User: The target is a DUF1320 domain-containing protein from Pseudomonadota.

Target sequence: MGFASRGDLLARSNARRLAQLAVPADMDMVPDDALRIAIAGGGLSAFTDDEQAAITLALDAIDRALADADALLLSYGVAATARTTLLARLSSTVALYYLQGAERMTDDVRRAYESALETLKANARGEVDLTPPEETDPPPSDDLAVIESGPSRFGHARKCGDWQ

Starting minibinder: SEEAARRARGFNLAESIAVMLVRAKRAMRARGELTEEAEEAFSRLFDVLYHLMESAKENAPPREEVRVLERLVRAMRADPYEGFRLTVEEFLN

A model of the two together, with the target as the first chain:
Amino acid sequence: MGFASRGDLLARSNARRLAQLAVPADMDMVPDDALRIAIAGGGLSAFTDDEQAAITLALDAIDRALADADALLLSYGVAATARTTLLARLSSTVALYYLQGAERMTDDVRRAYESALETLKANARGEVDLTPPEETDPPPSDDLAVIESGPSRFGHARKCGDWQ
Amino acid sequence: SEEAARRARGFNLAESIAVMLVRAKRAMRARGELTEEAEEAFSRLFDVLYHLMESAKENAPPREEVRVLERLVRAMRADPYEGFRLTVEEFLN
């Protein structure tokens, strides 16, 4: 029960990038399709033993990064039971930074991490409130709203017929 | 409840489609038919199915959506390649 879920981290990034980050640079990539299914809570039995092992390692790395992010937020005085969209974003940002490592670090990830730290410091000083009372976390509405479409929107696969 | 049953049904159907799409993608790769465009289509489909699985955990999908998913599962069980084409048509068009 951390401040961000595996799904929150996926939303902060994307499955292909997350698959690349979650294993050592010298290993074969975890397939992004498998990672999506696993993060959603789907079963892994349809994947090969090697793929299941790679997915397990990736999920373990993700879980460790999320736990390290939880510890950082707690160290700045965030209540352990607090659940807000802002905390999920902050924790995901920190977790992504931990997954990047020195060899793959980019300015964008470092800047986002540094901004998250400044926000956490401001919260600790009482200058911002990351845990407003009785906040209800919204569903991931932007994903659902994007997918909600009329029947005619499903009909364009043939217009993408050069996909082979 | 009926809503809880429909949530579980939606999740299980989307999961089944995603698993069958993994198998179709692998078959296409093995046959040398997995172009960059086909890979992009699969990536978009897996993203759609991820969101359907996540949504189904919290919200009962509309009955019409469940009927679409049921139809797709039947098509994919009968013919995985035709099923893949139908998922592209339903979700990406």

All structures and outcomes here are a model's predictions, plausible but untested by experiment.

What does N93Y do in the binder?

Reply: Predicted affinity stays about the same. Asn93, in the binder's terminal loop, only grazes the target's Arg153, His156, Arg158 and Lys159, and the larger tyrosine finds no lasting partner. The pose shifts and binder Arg26 meets target Phe47, with no net benefit. The starting design remains the parent sequence, which changes only when a mutant outranks it.

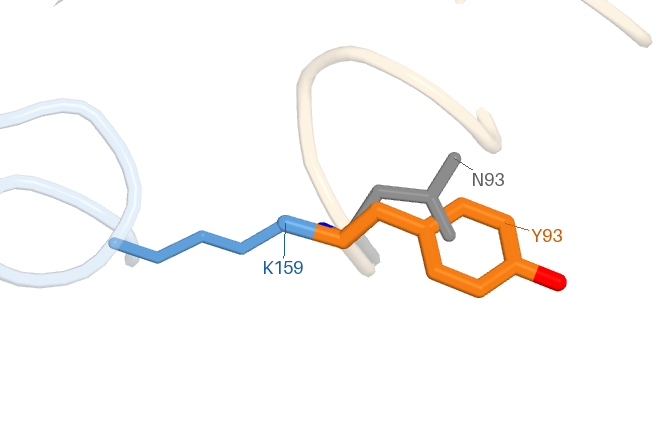
N93Y near target Lys159, with the old binder laid onto the new pose, the old side chain gray, the new one orange and the target residue blue. Here and below, any dashes link polar atoms that lie close in one sampled model; the text goes by what most predictions agree on, which may be fewer bonds.

User: What about E58L with L92Y?

Reply: This mutant ranks level with the parent sequence. Position 58, in helix 2, has no steady target contact as either glutamate or leucine. In helix 4, Leu92 brushes target Ala157, whereas Tyr92 rests against Cys160 and Trp163. Binder Phe11 also gains contact with target Ala40 and Gly41, so extra contacts need not improve a design.

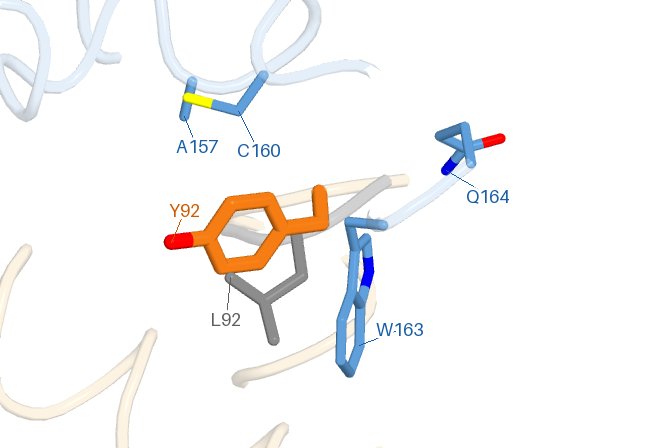
L92Y with target Ala157, Cys160, Trp163 and Gln164, the old binder overlaid on the new pose.

User: How does S43D fare?

Reply: Predicted affinity increases. Ser43, in helix 2, hardly reaches target Arg36, while aspartate forms a salt bridge with it in an adjusted pose. The new carboxylate also lies near the target's negative Asp32, but the attraction apparently outweighs that repulsion. S43D joins the parent sequence.

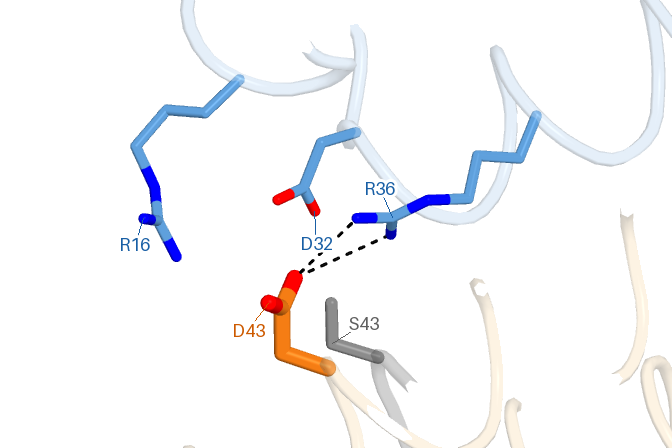
S43D with target Arg16, Asp32 and Arg36.

User: And L92K?

Reply: The ranking is essentially unchanged. Neither leucine nor lysine holds a target contact from this helix 4 site, so the added charge has no partner. The pose moves, bringing binder Asp47 near the like-charged target Asp162. Leu92 stays.

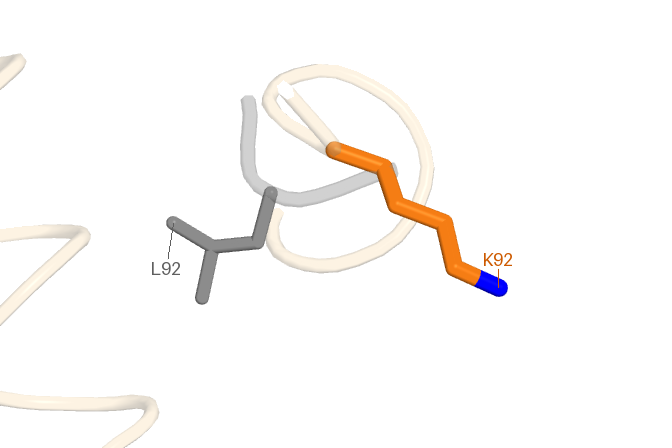
L92K, with no target residue close enough to draw.

User: What happens with E15A and F91L together?

Reply: Predicted affinity falls sharply. In the parent sequence, Glu15 of helix 1 lies against target Gly42 and hydrogen bonds to the backbone of Gly43, while Phe91 of helix 4 meets target Phe154. The mutant cannot be placed reliably. Alanine's side chain cannot hydrogen bond and leucine lacks the aromatic ring, but this pair alone does not show which loss matters.

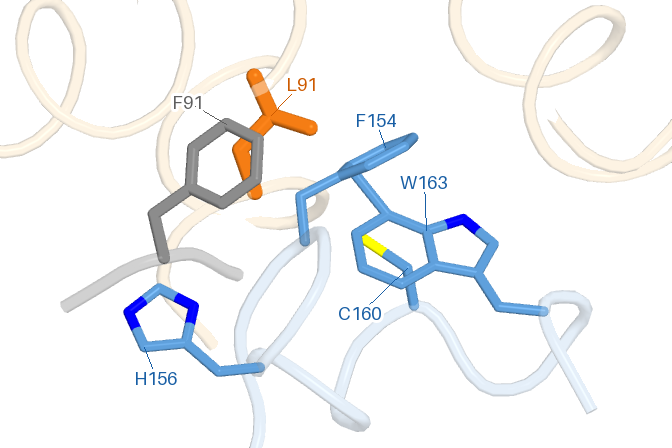
F91L with target Phe154, His156, Cys160 and Trp163.

User: What about D47L with L52H?

Reply: It ranks far worse. Both sites are in helix 2, where Asp47 only skims target Arg36 and Leu52 has no steady target contact. The mutant's binding position is uncertain, and those sparse contacts do not explain so large a drop. Both replacements are discarded.

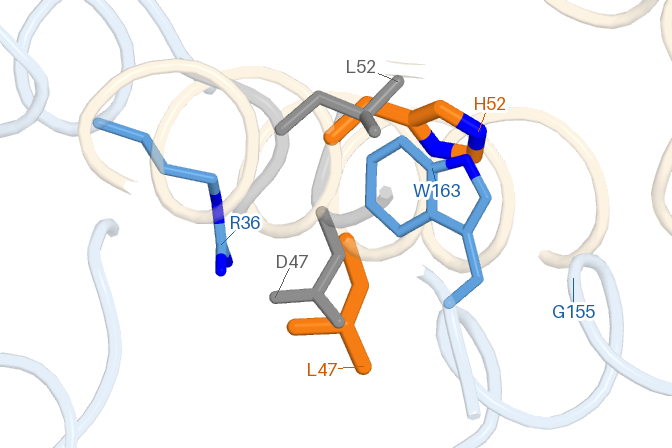
D47L and L52H with target Arg36, Gly155 and Trp163.

User: And E15N with F91Q?

Reply: Predicted affinity holds about steady, so the parent sequence stands. Like glutamate, Asn15 sits against target Gly42 and hydrogen bonds to the Gly43 backbone. Gln91 gives up the contact with target Phe154, as does binder Glu65. The ring at 91 thus looks dispensable, which suggests that E15A drives the earlier drop. Glycines leave a loop's backbone accessible, and either polar side chain seems able to use that.

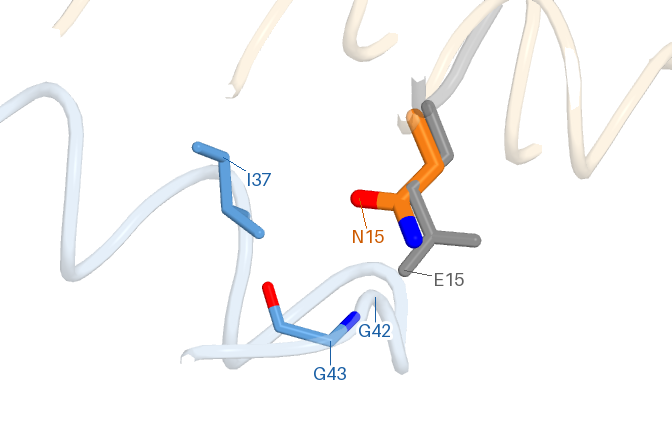
E15N with target Ile37, Gly42 and Gly43.

User: What does V22M do?

Reply: It brings a large decrease in predicted affinity. Val22, in helix 1, presses against target Phe47, and Met22 still does in a shifted pose, so the contacts alone give no explanation. Possibly the long, flexible methionine fits poorly where a compact, branched side chain sits well. Valine is kept.

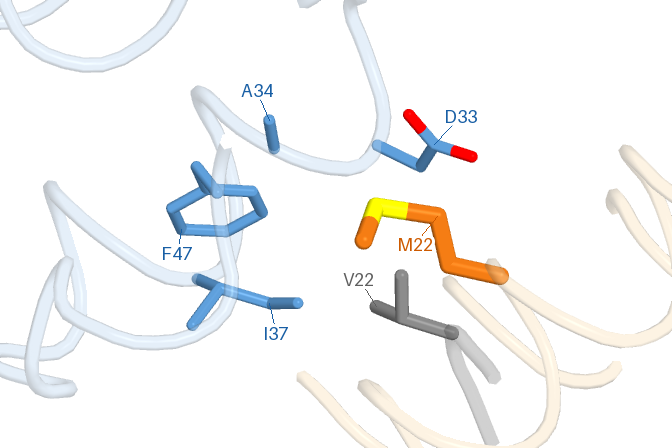
V22M with target Asp33, Ala34, Ile37 and Phe47.

User: How about A18S with D47L?

Reply: This mutant ranks much worse. Ala18, in helix 1, nestles against target Ile37, and Asp47 lightly touches target Arg36; after the replacements, no dependable pose emerges. A hydroxyl may be unwelcome beside isoleucine. However, D47L is shared with another poorly ranked pair, and neither mutant isolates it.

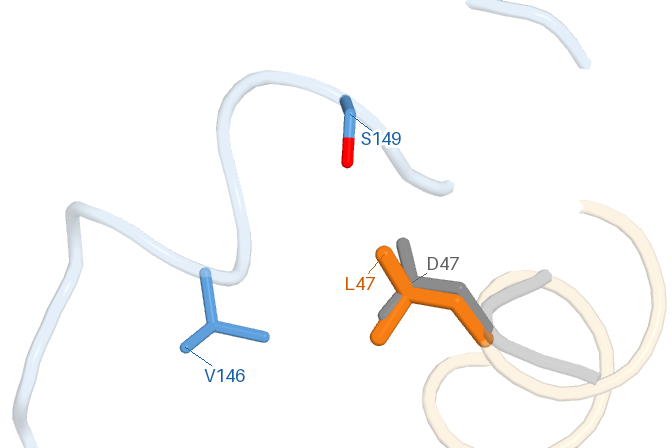
D47L with target Val146 and Ser149, the old binder overlaid on the new pose.

User: What comes of F46N and E54R?

Reply: Predicted affinity decreases steeply. In helix 2, Phe46 lies across target Asp33 and Arg36, while Glu54 just reaches Ile39 and Ala40. The mutant has no trustworthy placement. Losing the broad aromatic surface is a plausible cause, though the charge reversal at 54 may contribute.

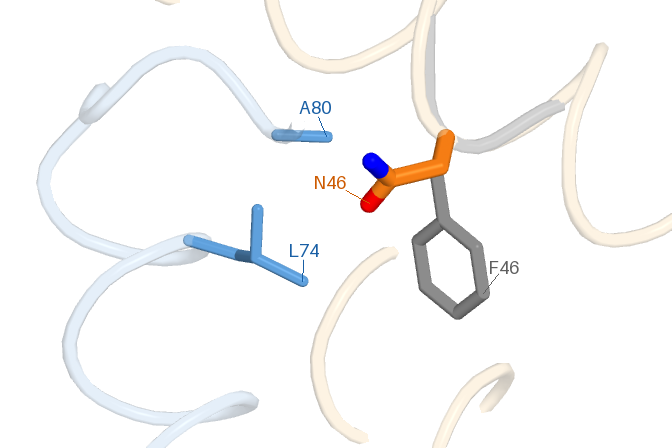
F46N with target Leu74 and Ala80, the old binder overlaid on the new pose.

User: And F11V?

Reply: It ranks far below the parent sequence. Phe11, in helix 1, makes only glancing contact with target Ala40, Gly41 and Gly42, yet with valine the complex becomes uncertain. Such light contact hardly accounts for that. The ring may support the binder's own fold, or the beta-branched valine may weaken the helix here.

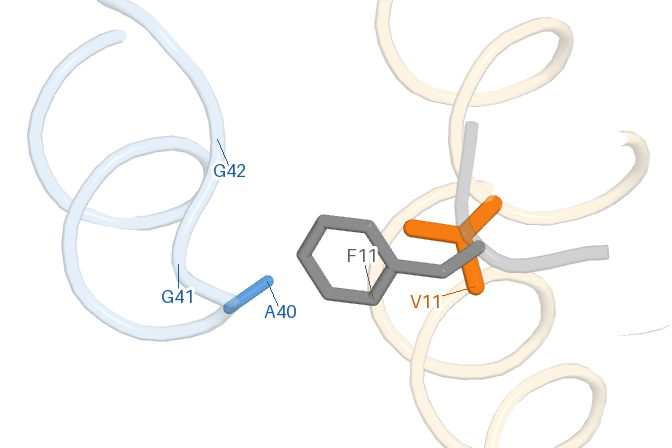
F11V with target Ala40, Gly41 and Gly42.

User: What about E64Y?

Reply: There is little change in predicted affinity. Glu64, in helix 3, leans on target Arg153, whereas tyrosine has no stable partner in the shifted pose. That contact appears to add little, and the replacement is not carried forward.

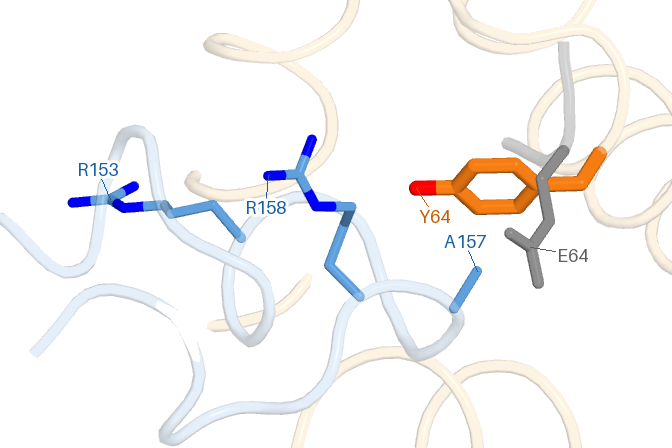
E64Y with target Arg153, Ala157 and Arg158.

User: How does A18D do?

Reply: Predicted affinity falls a long way. The methyl group of Ala18 fits against target Ile37, and with aspartate the binder finds no convincing position. A larger, charged group is probably costly to bury against a hydrophobic side chain. The mutant containing A18S is also consistent with a preference for something small and nonpolar.

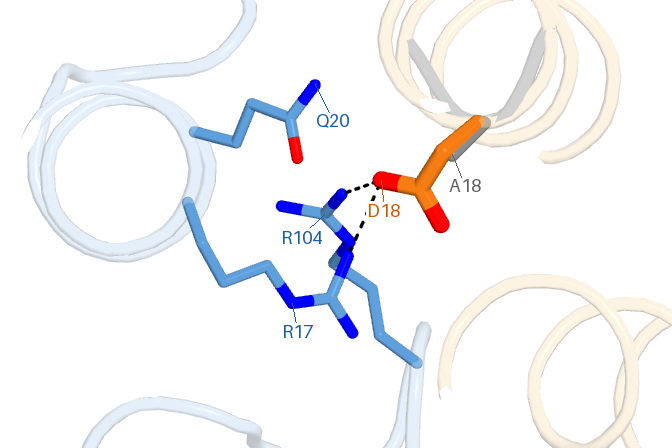
A18D with target Arg17, Gln20 and Arg104, the old binder overlaid on the new pose.

User: What about V19L with R74E?

Reply: The pair ranks better. Val19, in helix 1, scarcely reaches target Ala46, while the longer leucine settles against it. Position 74, in helix 3, has no steady target contact before or after. As the pose shifts, binder Arg23 meets target Ala46 and binder Leu52 meets target Trp163, while binder Phe91 leaves target Phe154. Closer packing at 19 is a reasonable explanation, but its effect is not separated from that of R74E. Both enter the parent sequence.

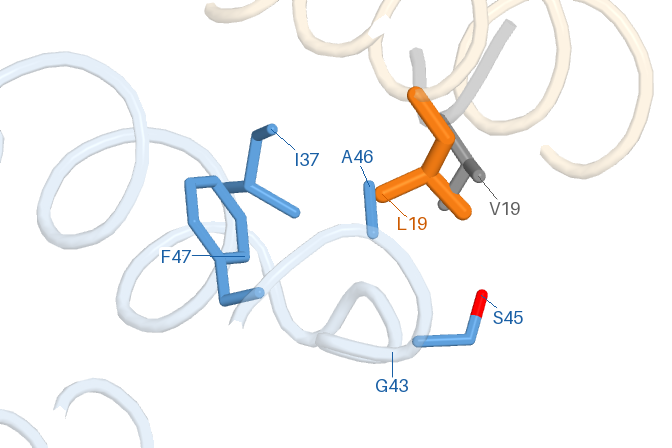
V19L with target Ile37, Gly43, Ser45, Ala46 and Phe47.

User: And E54V with N93Q?

Reply: Predicted affinity rises. Glu54 only skirts target Ile39 and Ala40, whereas Val54 makes nonpolar contact with Ala40. At the binder's tail, Asn93 grazes target Lys159 and Gln93 has no lasting partner. Binder Phe11 loses its contact with Ala40 as the pose adjusts. Valine plausibly suits this hydrophobic spot better than a carboxylate, although either replacement could contribute. Both are carried forward.

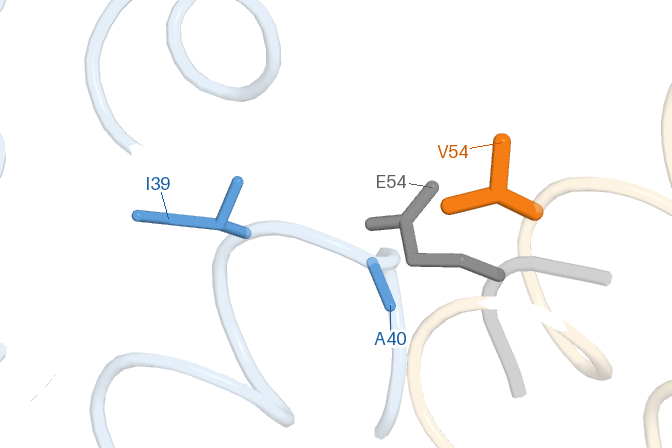
E54V with target Ile39 and Ala40.

User: What do R23Y and Q93N do?

Reply: Together they rank far worse. Arg23, in helix 1, hydrogen bonds to target Ser45 and lies against Ala46; tyrosine instead hydrogen bonds to the Ala46 backbone. Binder Val22 loses Ala46 too, while binder Glu90 and Phe91 pick up target Phe154. Neither residue at 93 has a steady contact. A disturbed fit around the target's Ser45 and Ala46 seems the likelier cause, though the reversal at 93 cannot be excluded. Neither replacement is kept.

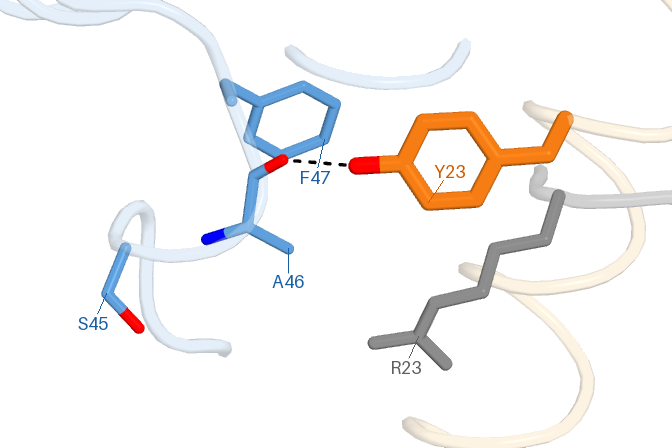
R23Y with target Ser45, Ala46 and Phe47.

User: How about L52F?

Reply: Predicted affinity decreases. Leu52 has no steady target contact in the current parent sequence, while phenylalanine reaches target Arg153 and Phe154. Binder Phe91 also meets Phe154, but binder Arg23 loses its hydrogen bond to target Ser45. The shifted pose may trade a useful interaction for less valuable ones, and Leu52 stays.

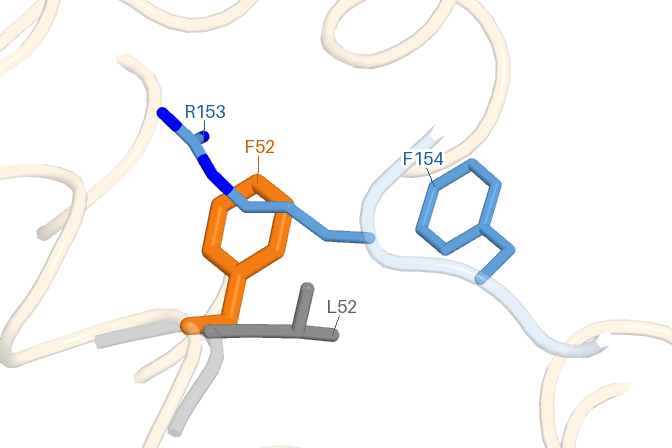
L52F with target Arg153 and Phe154.

User: Which design ranks best overall?

Reply: The one carrying V19L, S43D, E54V, R74E and N93Q. It ranks far better than the start, and its interface is predicted with confidence.

Its sequence is: SEEAARRARGFNLAESIALMLVRAKRAMRARGELTEEAEEAFDRLFDVLYHLMVSAKENAPPREEVRVLERLVEAMRADPYEGFRLTVEEFLQ

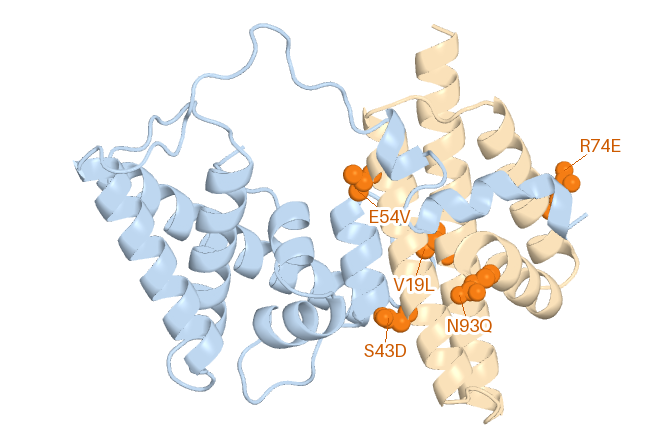
The whole final complex, with the target pale blue, the binder pale orange and the side chains that differ from the start as orange spheres.

User: What does this target want from a binder?

Reply: The predictions favor helices 1 and 2 fitted against the target from Asp32 to Glu51. On helix 1, they favor aromatic Phe11 beside target Gly41 and Gly42, glutamate or asparagine at 15 to bond with the Gly43 backbone, and small Ala18 against Ile37. Binder Leu19 and Val22 provide nonpolar cover for target Ala46 and Phe47, while binder Arg23 hydrogen bonds to Ser45 and binder Arg26 pairs with Glu51.

On helix 2, they favor acidic Asp43 for target Arg36, aromatic Phe46 over target Asp33, and nonpolar Val54 on target Ala40. The binder's Tyr50, Met53 and Lys57 also gather around Ala40, though, like Arg26, they are never varied. Support for the choices at 19, 23, 46 and 54 comes only from paired replacements.

The predictions argue against aspartate at 18, methionine at 22, valine at 11 and phenylalanine at 52, and less certainly against alanine at 15, tyrosine at 23 and leucine at 47. Aromatic side chains added toward the target's C-terminal stretch, from Arg153 to Trp163, bring no gain in predicted affinity.